A tryptophan on a short helix of the target sat in the middle of the binding site, between a leucine on the same helix and an acidic turn. The target was a cyanobacterial (Cyanophyceae) excinuclease ABC C subunit domain protein, and the binder was a 73-residue helical minibinder. All structures and binding effects here were computed rather than measured, and they may be mistaken.

Target sequence: MASYPSFSVDQILSNPNAVNPWLLEAKPFTQKRELPSVAAIYFVLRADEILYSGSSINLRKRWNGSGHRISQLIVDRPLENEIQLTWLRCQGNQRLYLQNMEMALIRGLDPLLNKTFKRTKNK

Starting binder: GFFVEFLPRVQAAESFAELRRLEGAIDRHYRELEAAIRRRGLTAETSSELKRARIRSGHLAAQLEERRAELAA

A model of the two together, with the target as the first chain:
Amino acid sequence: MASYPSFSVDQILSNPNAVNPWLLEAKPFTQKRELPSVAAIYFVLRADEILYSGSSINLRKRWNGSGHRISQLIVDRPLENEIQLTWLRCQGNQRLYLQNMEMALIRGLDPLLNKTFKRTKNK
Amino acid sequence: GFFVEFLPRVQAAESFAELRRLEGAIDRHYRELEAAIRRRGLTAETSSELKRARIRSGHLAAQLEERRAELAA
Repeated sequence: MASYPSFSVDQILSNPNAVNPWLLEAKPFTQKRELPSVAAIYFVLRADEILYSGSSINLRKRWNGSGHRISQLIVDRPLENEIQLTWLRCQGNQRLYLQNMEMALIRGLDPLLNKTFKRTKNK
Repeated sequence: GFFVEFLPRVQAAESFAELRRLEGAIDRHYRELEAAIRRRGLTAETSSELKRARIRSGHLAAQLEERRAELAA
């Protein structure tokens, strides 16, 4: 029944703006314990805005572990009831390119917070 | 905002006439948003806001085309 769009590595690298995060697999932030244990590129969405784009080899562990600054920011504001998490599953060879695809999507979609968090992640 | 209001209307449209009306309404809202951003002047911040608004408009246009194709099938 549910058929989510899929993208090759080449499609994301050459045309990241074709990715519409609102059409992807999704969970409210408050249901992050139900996230799948998959490699993925993910998006933090609020109303019309993409707040953050990231990637992880294990989406569930990323969002339910410690030291996840965007998750802490969501709780601290608070924004929990306003946030939707969406993701693109990355399988097989796609996992080798998680960082490249993440960077292309950050550049193309211009999420609000990545410039700041990018710099802090490089510490 | 206008994107999350229009996206479900586009996905649920049941006629070509409805899609044309939605297309016009989306264009009007985008032009109003663009004008509001430009009135604040060209800065790094407003340039990023314009880019993001254009990306959202493109996302709606793509969904309009997908829905149009579904209705034509």

At the start, binder Phe3 (helix 1) and Arg56 (helix 3) lay against that tryptophan, Trp22, and the backbone of binder residues 2 to 4 hydrogen-bonded to target Asp48.

## Variant 1: F2E/R52E

F2E/R52E was expected to be a far weaker binder than the start. Binder Phe2 had made a backbone hydrogen bond to target Asp48, and Arg52 had formed a salt bridge with target Asp110 while touching Leu112. The variant could not be placed reliably. Both glutamates replaced residues next to aspartates, so charge repulsion was a plausible cause.

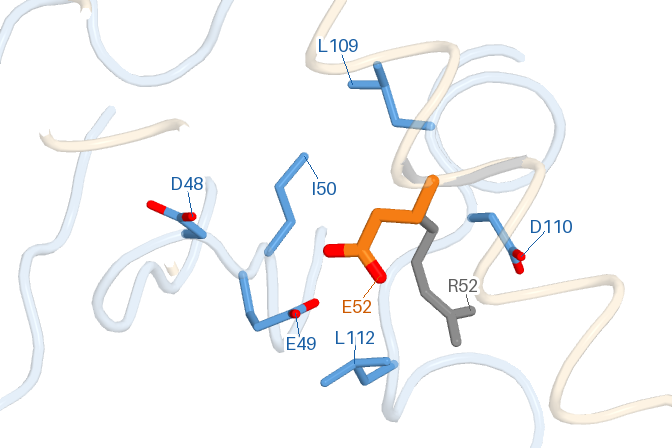
R52E laid onto the earlier pose near target Asp110 and Leu112, with the old side chain gray, the new one orange and target residues blue. These views use one predicted model apiece and draw its polar contacts as dashes; only those that persist from model to model count as bonds in the text.

## Variant 2: S57K/Q63E

With S57K/Q63E, a stronger binder was expected, and both edits were carried forward. Binder position 57 made no lasting target contact as serine or lysine. Glu63 rested on target Leu23 as glutamine had, and binder Leu7 now met Leu23 too. That extra nonpolar packing may have helped, but neither edit could be credited alone.

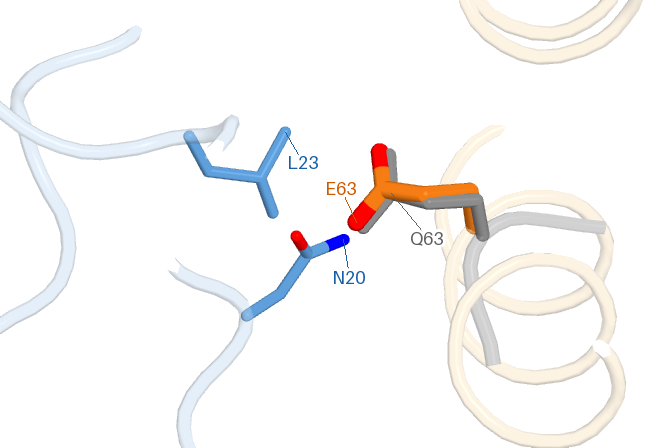
Q63E beside target Asn20 and Leu23.

## Variant 3: R56Y/E63D

R56Y/E63D was expected to bind far more weakly than the best design so far. In that design, binder Arg56 lay on target Trp22, hydrogen-bonded to the Asp48 backbone and formed a salt bridge with Glu49. No dependable pose emerged for the variant. Tyrosine lacks the charge for that bridge, and aspartate has less reach toward target Leu23, so both edits may have contributed.

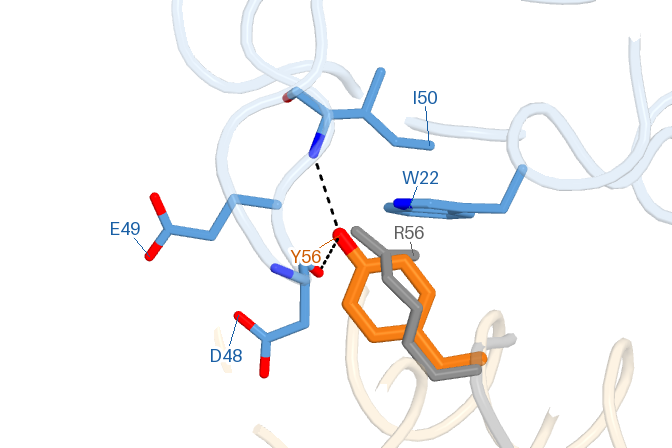
R56Y among target Trp22, Asp48 and Glu49.

## Variant 4: F2Y/R56F

The prediction for F2Y/R56F was a far weaker binder, with an uncertain placement. Binder Phe2 had bonded to target Asp48 through its backbone, which tyrosine could in principle also do. Suspicion therefore fell more on Phe56, whose ring could supply neither of arginine's polar links to the acidic turn.

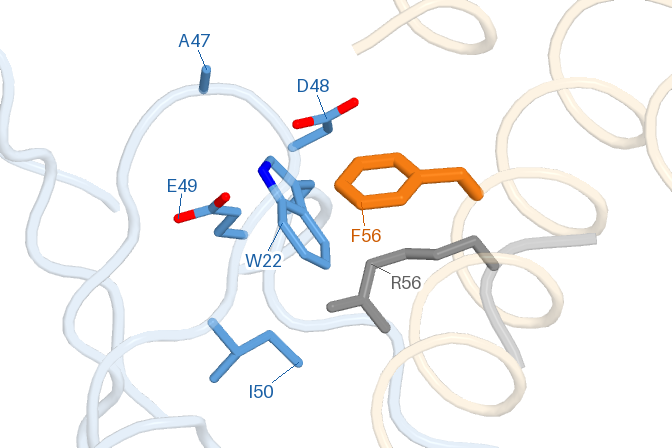
R56F near target Trp22, Asp48 and Glu49.

## Variant 5: F3Y/E63D

F3Y/E63D was expected to be a weaker binder. Binder Tyr3 kept phenylalanine's contact with target Trp22 and its backbone bond to Asp48, and added a hydrogen bond to Asn20, but no longer packed against Asp48. The shorter binder Asp63 only grazed target Asn20 and Leu23. The new bond apparently did not make up for looser packing.

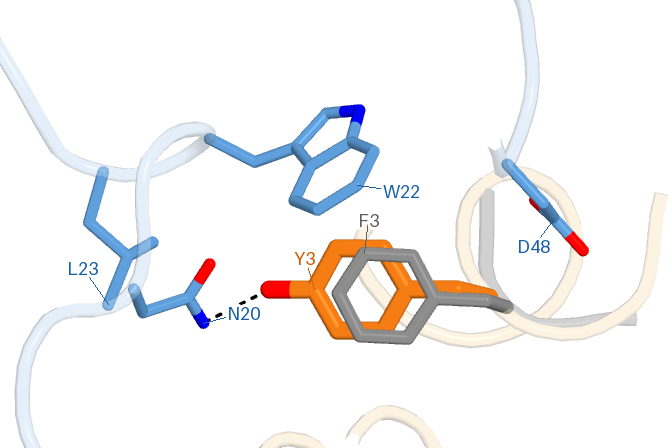
F3Y with target Asn20, Trp22 and Asp48.

## Variant 6: F3L/E63K

A far weaker binder was expected from F3L/E63K, and its position on the target was unresolved. Leucine removed the binder's aromatic ring from beside target Trp22, while lysine reversed the charge next to target Leu23. Either could have been responsible.

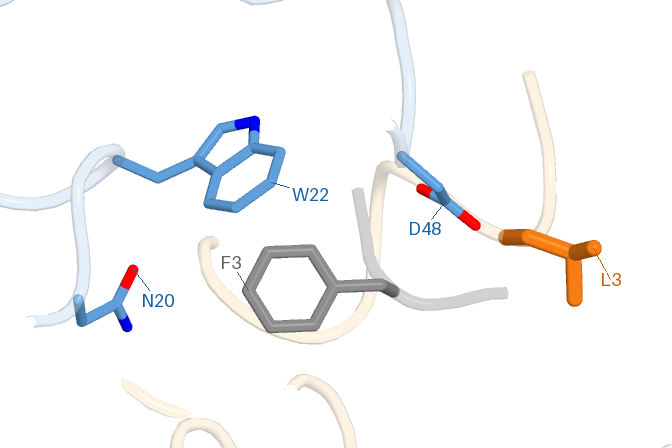
F3L laid onto the earlier pose, with target Asn20, Trp22 and Asp48.

## Variant 7: R28A/H59W

R28A/H59W was expected to be a far stronger binder and became the best design so far. Binder His59 had hydrogen-bonded to the backbones of target Asn17 and Val19 and touched Asn20. Trp59 kept the Asn17 bond and spread across Val19, Asn20, Pro21, Trp22 and Leu109. Binder Gly1 also gained a backbone bond to target Asp48.

An indole offers a broad nonpolar face while retaining a hydrogen-bond donor, which seemed to suit this patch. Binder position 28, on helix 2, had no persistent target contact before or after, making H59W the likelier cause, although it was not tested alone.

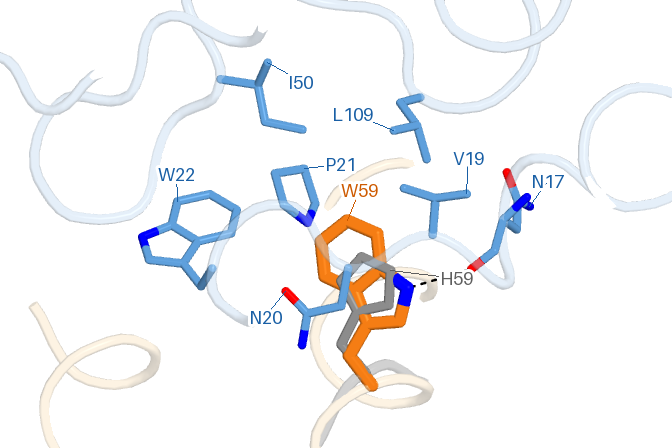
H59W among target Asn17, Val19, Asn20, Pro21, Trp22 and Leu109.

## Variant 8: L7F/E63Q

Against this new background, L7F/E63Q was expected to be a weaker binder. Binder Leu7 had only brushed target Asn20, Trp22 and Leu23, whereas Phe7 settled against Leu23. Binder Gln63, however, kept little of glutamate's contact with that leucine. One contact seemed to have been traded unfavorably for another.

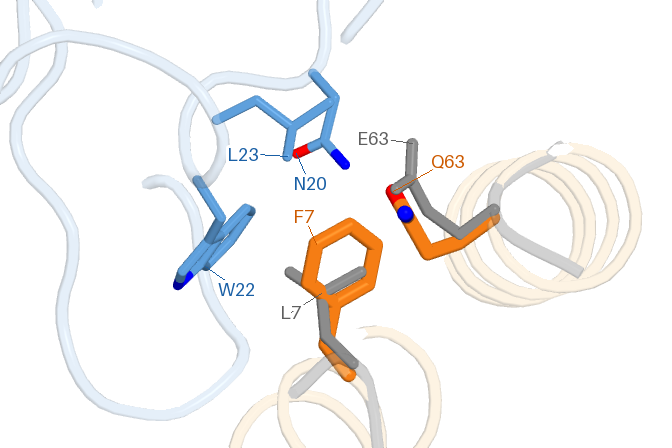
L7F and E63Q around target Asn20, Trp22 and Leu23.

## Variant 9: L7I/R56Q

L7I/R56Q gave a far weaker predicted binder. Binder Ile7 lost leucine's faint contacts. Gln56 only skimmed target Asp48, giving up arginine's Trp22 packing, backbone bond and Glu49 salt bridge. New hydrogen bonds from binder Ser48 to target Asp110 and from binder Trp59 to the target Val19 backbone did not compensate. Arginine's length and charge probably both mattered.

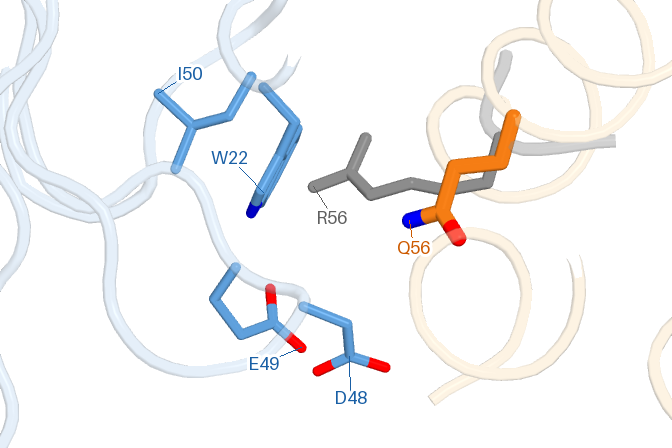
R56Q with target Trp22, Asp48 and Glu49.

## Variant 10: L7F/Q11N

L7F/Q11N was expected to be a much weaker binder. Binder Phe7 again met target Leu23, but Asn11 lost glutamine's light touch there, and Glu63 lost its packing as well. Binder Ser48 gained a bond to target Asp110. Position 63 had loosened in both Phe7 variants, suggesting that the ring competed with it for the leucine.

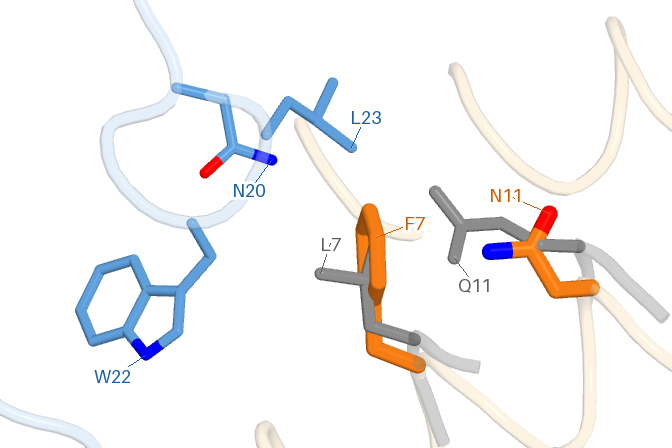
L7F and Q11N near target Asn20, Trp22 and Leu23.

## Variant 11: V4A/R56F

For V4A/R56F, the expectation was a far weaker binder, and no trustworthy complex was obtained. Binder Val4 had lain against target Trp22 and Asp48, and alanine offered less surface for that. Phe56 again removed the partner of target Glu49. The two effects could not be separated.

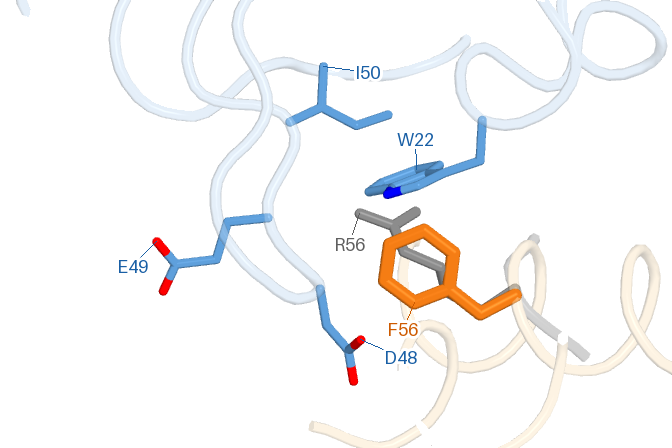
R56F beside target Trp22, Asp48 and Glu49.

## Variant 12: S48R/I55W

S48R/I55W was expected to be a far weaker binder. Binder Ser48 had scarcely reached target Asp110, while Ile55 had fitted against target Asn17 and Leu109. The variant had no well-defined pose. A second indole one helical turn from binder Trp59 may have overcrowded the patch, though Arg48 could also have contributed.

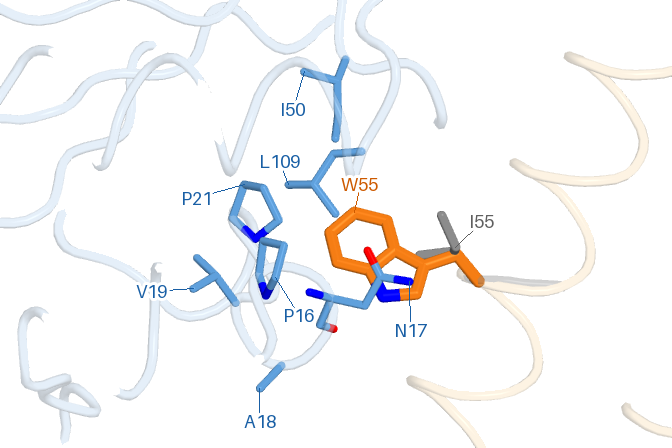
I55W laid onto the earlier pose, near target Asn17, Pro21 and Leu109.

## Variant 13: V4R/A17E

V4R/A17E left predicted binding essentially unchanged and was not carried forward. Binder Arg4 kept valine's packing and backbone bond with target Asp48, but touched Ala47 in place of Trp22. Binder Glu17, like alanine, made no regular contact. Binder Arg56 came off target Trp22, while binder Ser48 bonded to target Asp110, so gains and losses may have cancelled.

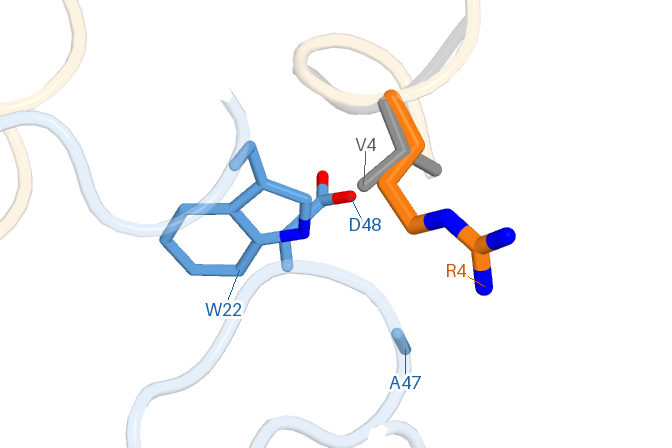
V4R with target Trp22, Ala47 and Asp48.

## Variant 14: F3Y/E63H

A far weaker binder was predicted for F3Y/E63H. Locally, little explained it: binder Tyr3 kept the old contacts and added a bond to target Asn20, and His63 still lay on target Leu23. Elsewhere, binder Ser48 gained a bond to target Asp110, but binder Gly1, Arg52 and Arg56 lost polar links to target Asp48, the Asp110 backbone and Glu49, respectively. Those indirect losses may have dominated.

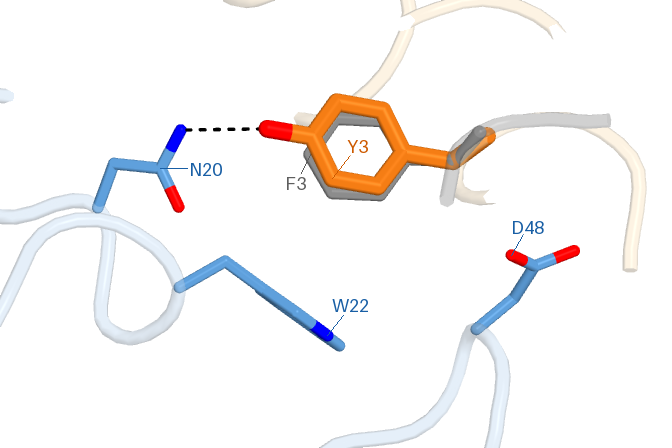
F3Y beside target Asn20, Trp22 and Asp48.

## Variant 15: F2N/E63D

F2N/E63D was expected to be a far weaker binder. Binder Asn2 preserved the backbone bond to target Asp48, but Asp63 made only glancing contact with target Asn20 and Leu23. Binder Gly1, Arg52 and Arg56 lost the same links as in the previous variant, suggesting a disturbance across the interface.

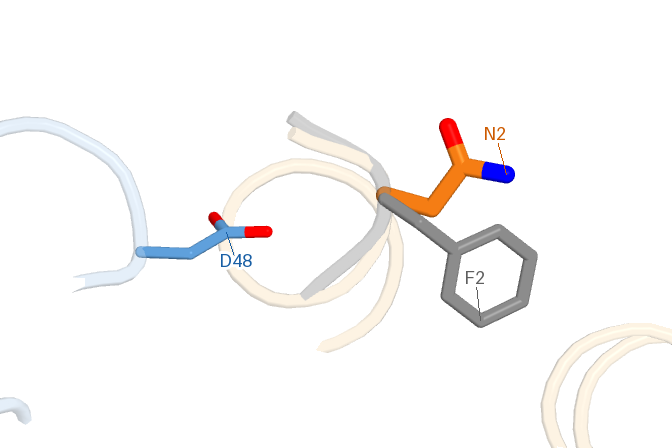
F2N next to target Asp48.

## Variant 16: G1N/V4Y

With G1N/V4Y, a much weaker binder was expected, and no reliable pose was found. Both original binder residues had made backbone bonds to target Asp48. Since arginine had been tolerated at position 4, size alone seemed an unlikely explanation. The rigid ring or the loss of glycine's flexibility may have interfered.

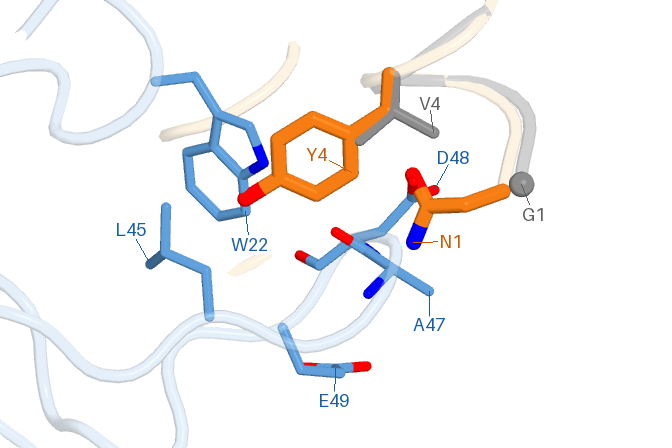
G1N and V4Y laid onto the earlier pose, near target Trp22, Ala47 and Asp48.

## Variant 17: G1D/R56Y

G1D/R56Y was expected to be a far weaker binder, and its placement was doubtful. The binder gained a negative charge where Gly1 had bonded to target Asp48, and lost the positive charge paired with target Glu49. Both edits plausibly worsened the match to the acidic turn.

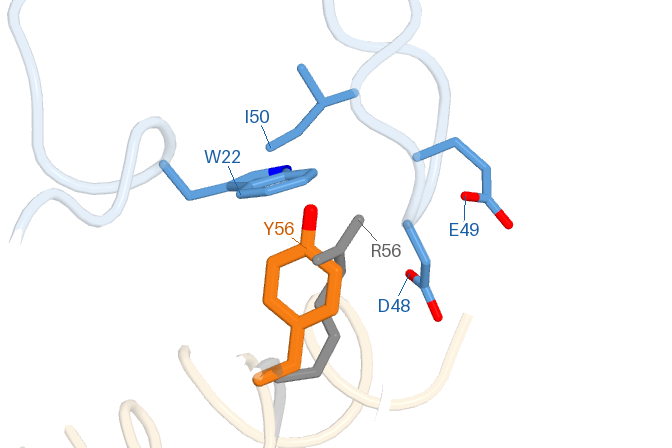
R56Y laid onto the earlier pose, with target Trp22, Asp48 and Glu49.

## What the predictions favored

The best design overall was variant 7, carrying R28A/S57K/H59W/Q63E. It had a confidently modelled interface and was expected to be a far stronger binder than the start.

Final binder: GFFVEFLPRVQAAESFAELRRLEGAIDAHYRELEAAIRRRGLTAETSSELKRARIRKGWLAAELEERRAELAA

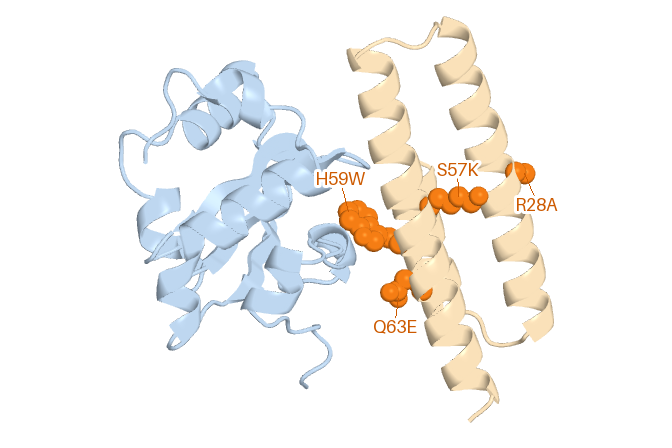
The whole final complex, with the target pale blue, the binder pale orange and side chains that differ from the start as orange spheres.

Because edits came in pairs, preferences at single positions remained inferences. On binder helix 3, the predictions favored tryptophan at 59 for the patch around target Pro21 and Trp22, with a compact aliphatic residue at 55. They favored arginines at 52 and 56 for target Asp110 and Glu49, and glutamate at 63 against target Leu23. Binder Lys51, never edited, bonded to the backbone of target Arg107 and Gly108.

At the binder's amino terminus, the favored arrangement held the backbone of residues 1 to 4 against target Asp48, with phenylalanine at 3 on Trp22 and valine or arginine at 4. The predictions argued against acidic residues facing the target's aspartates, uncharged replacements for Arg56, aromatic bulk at 7 or 55, and shortening, neutralizing or reversing the charge of Glu63.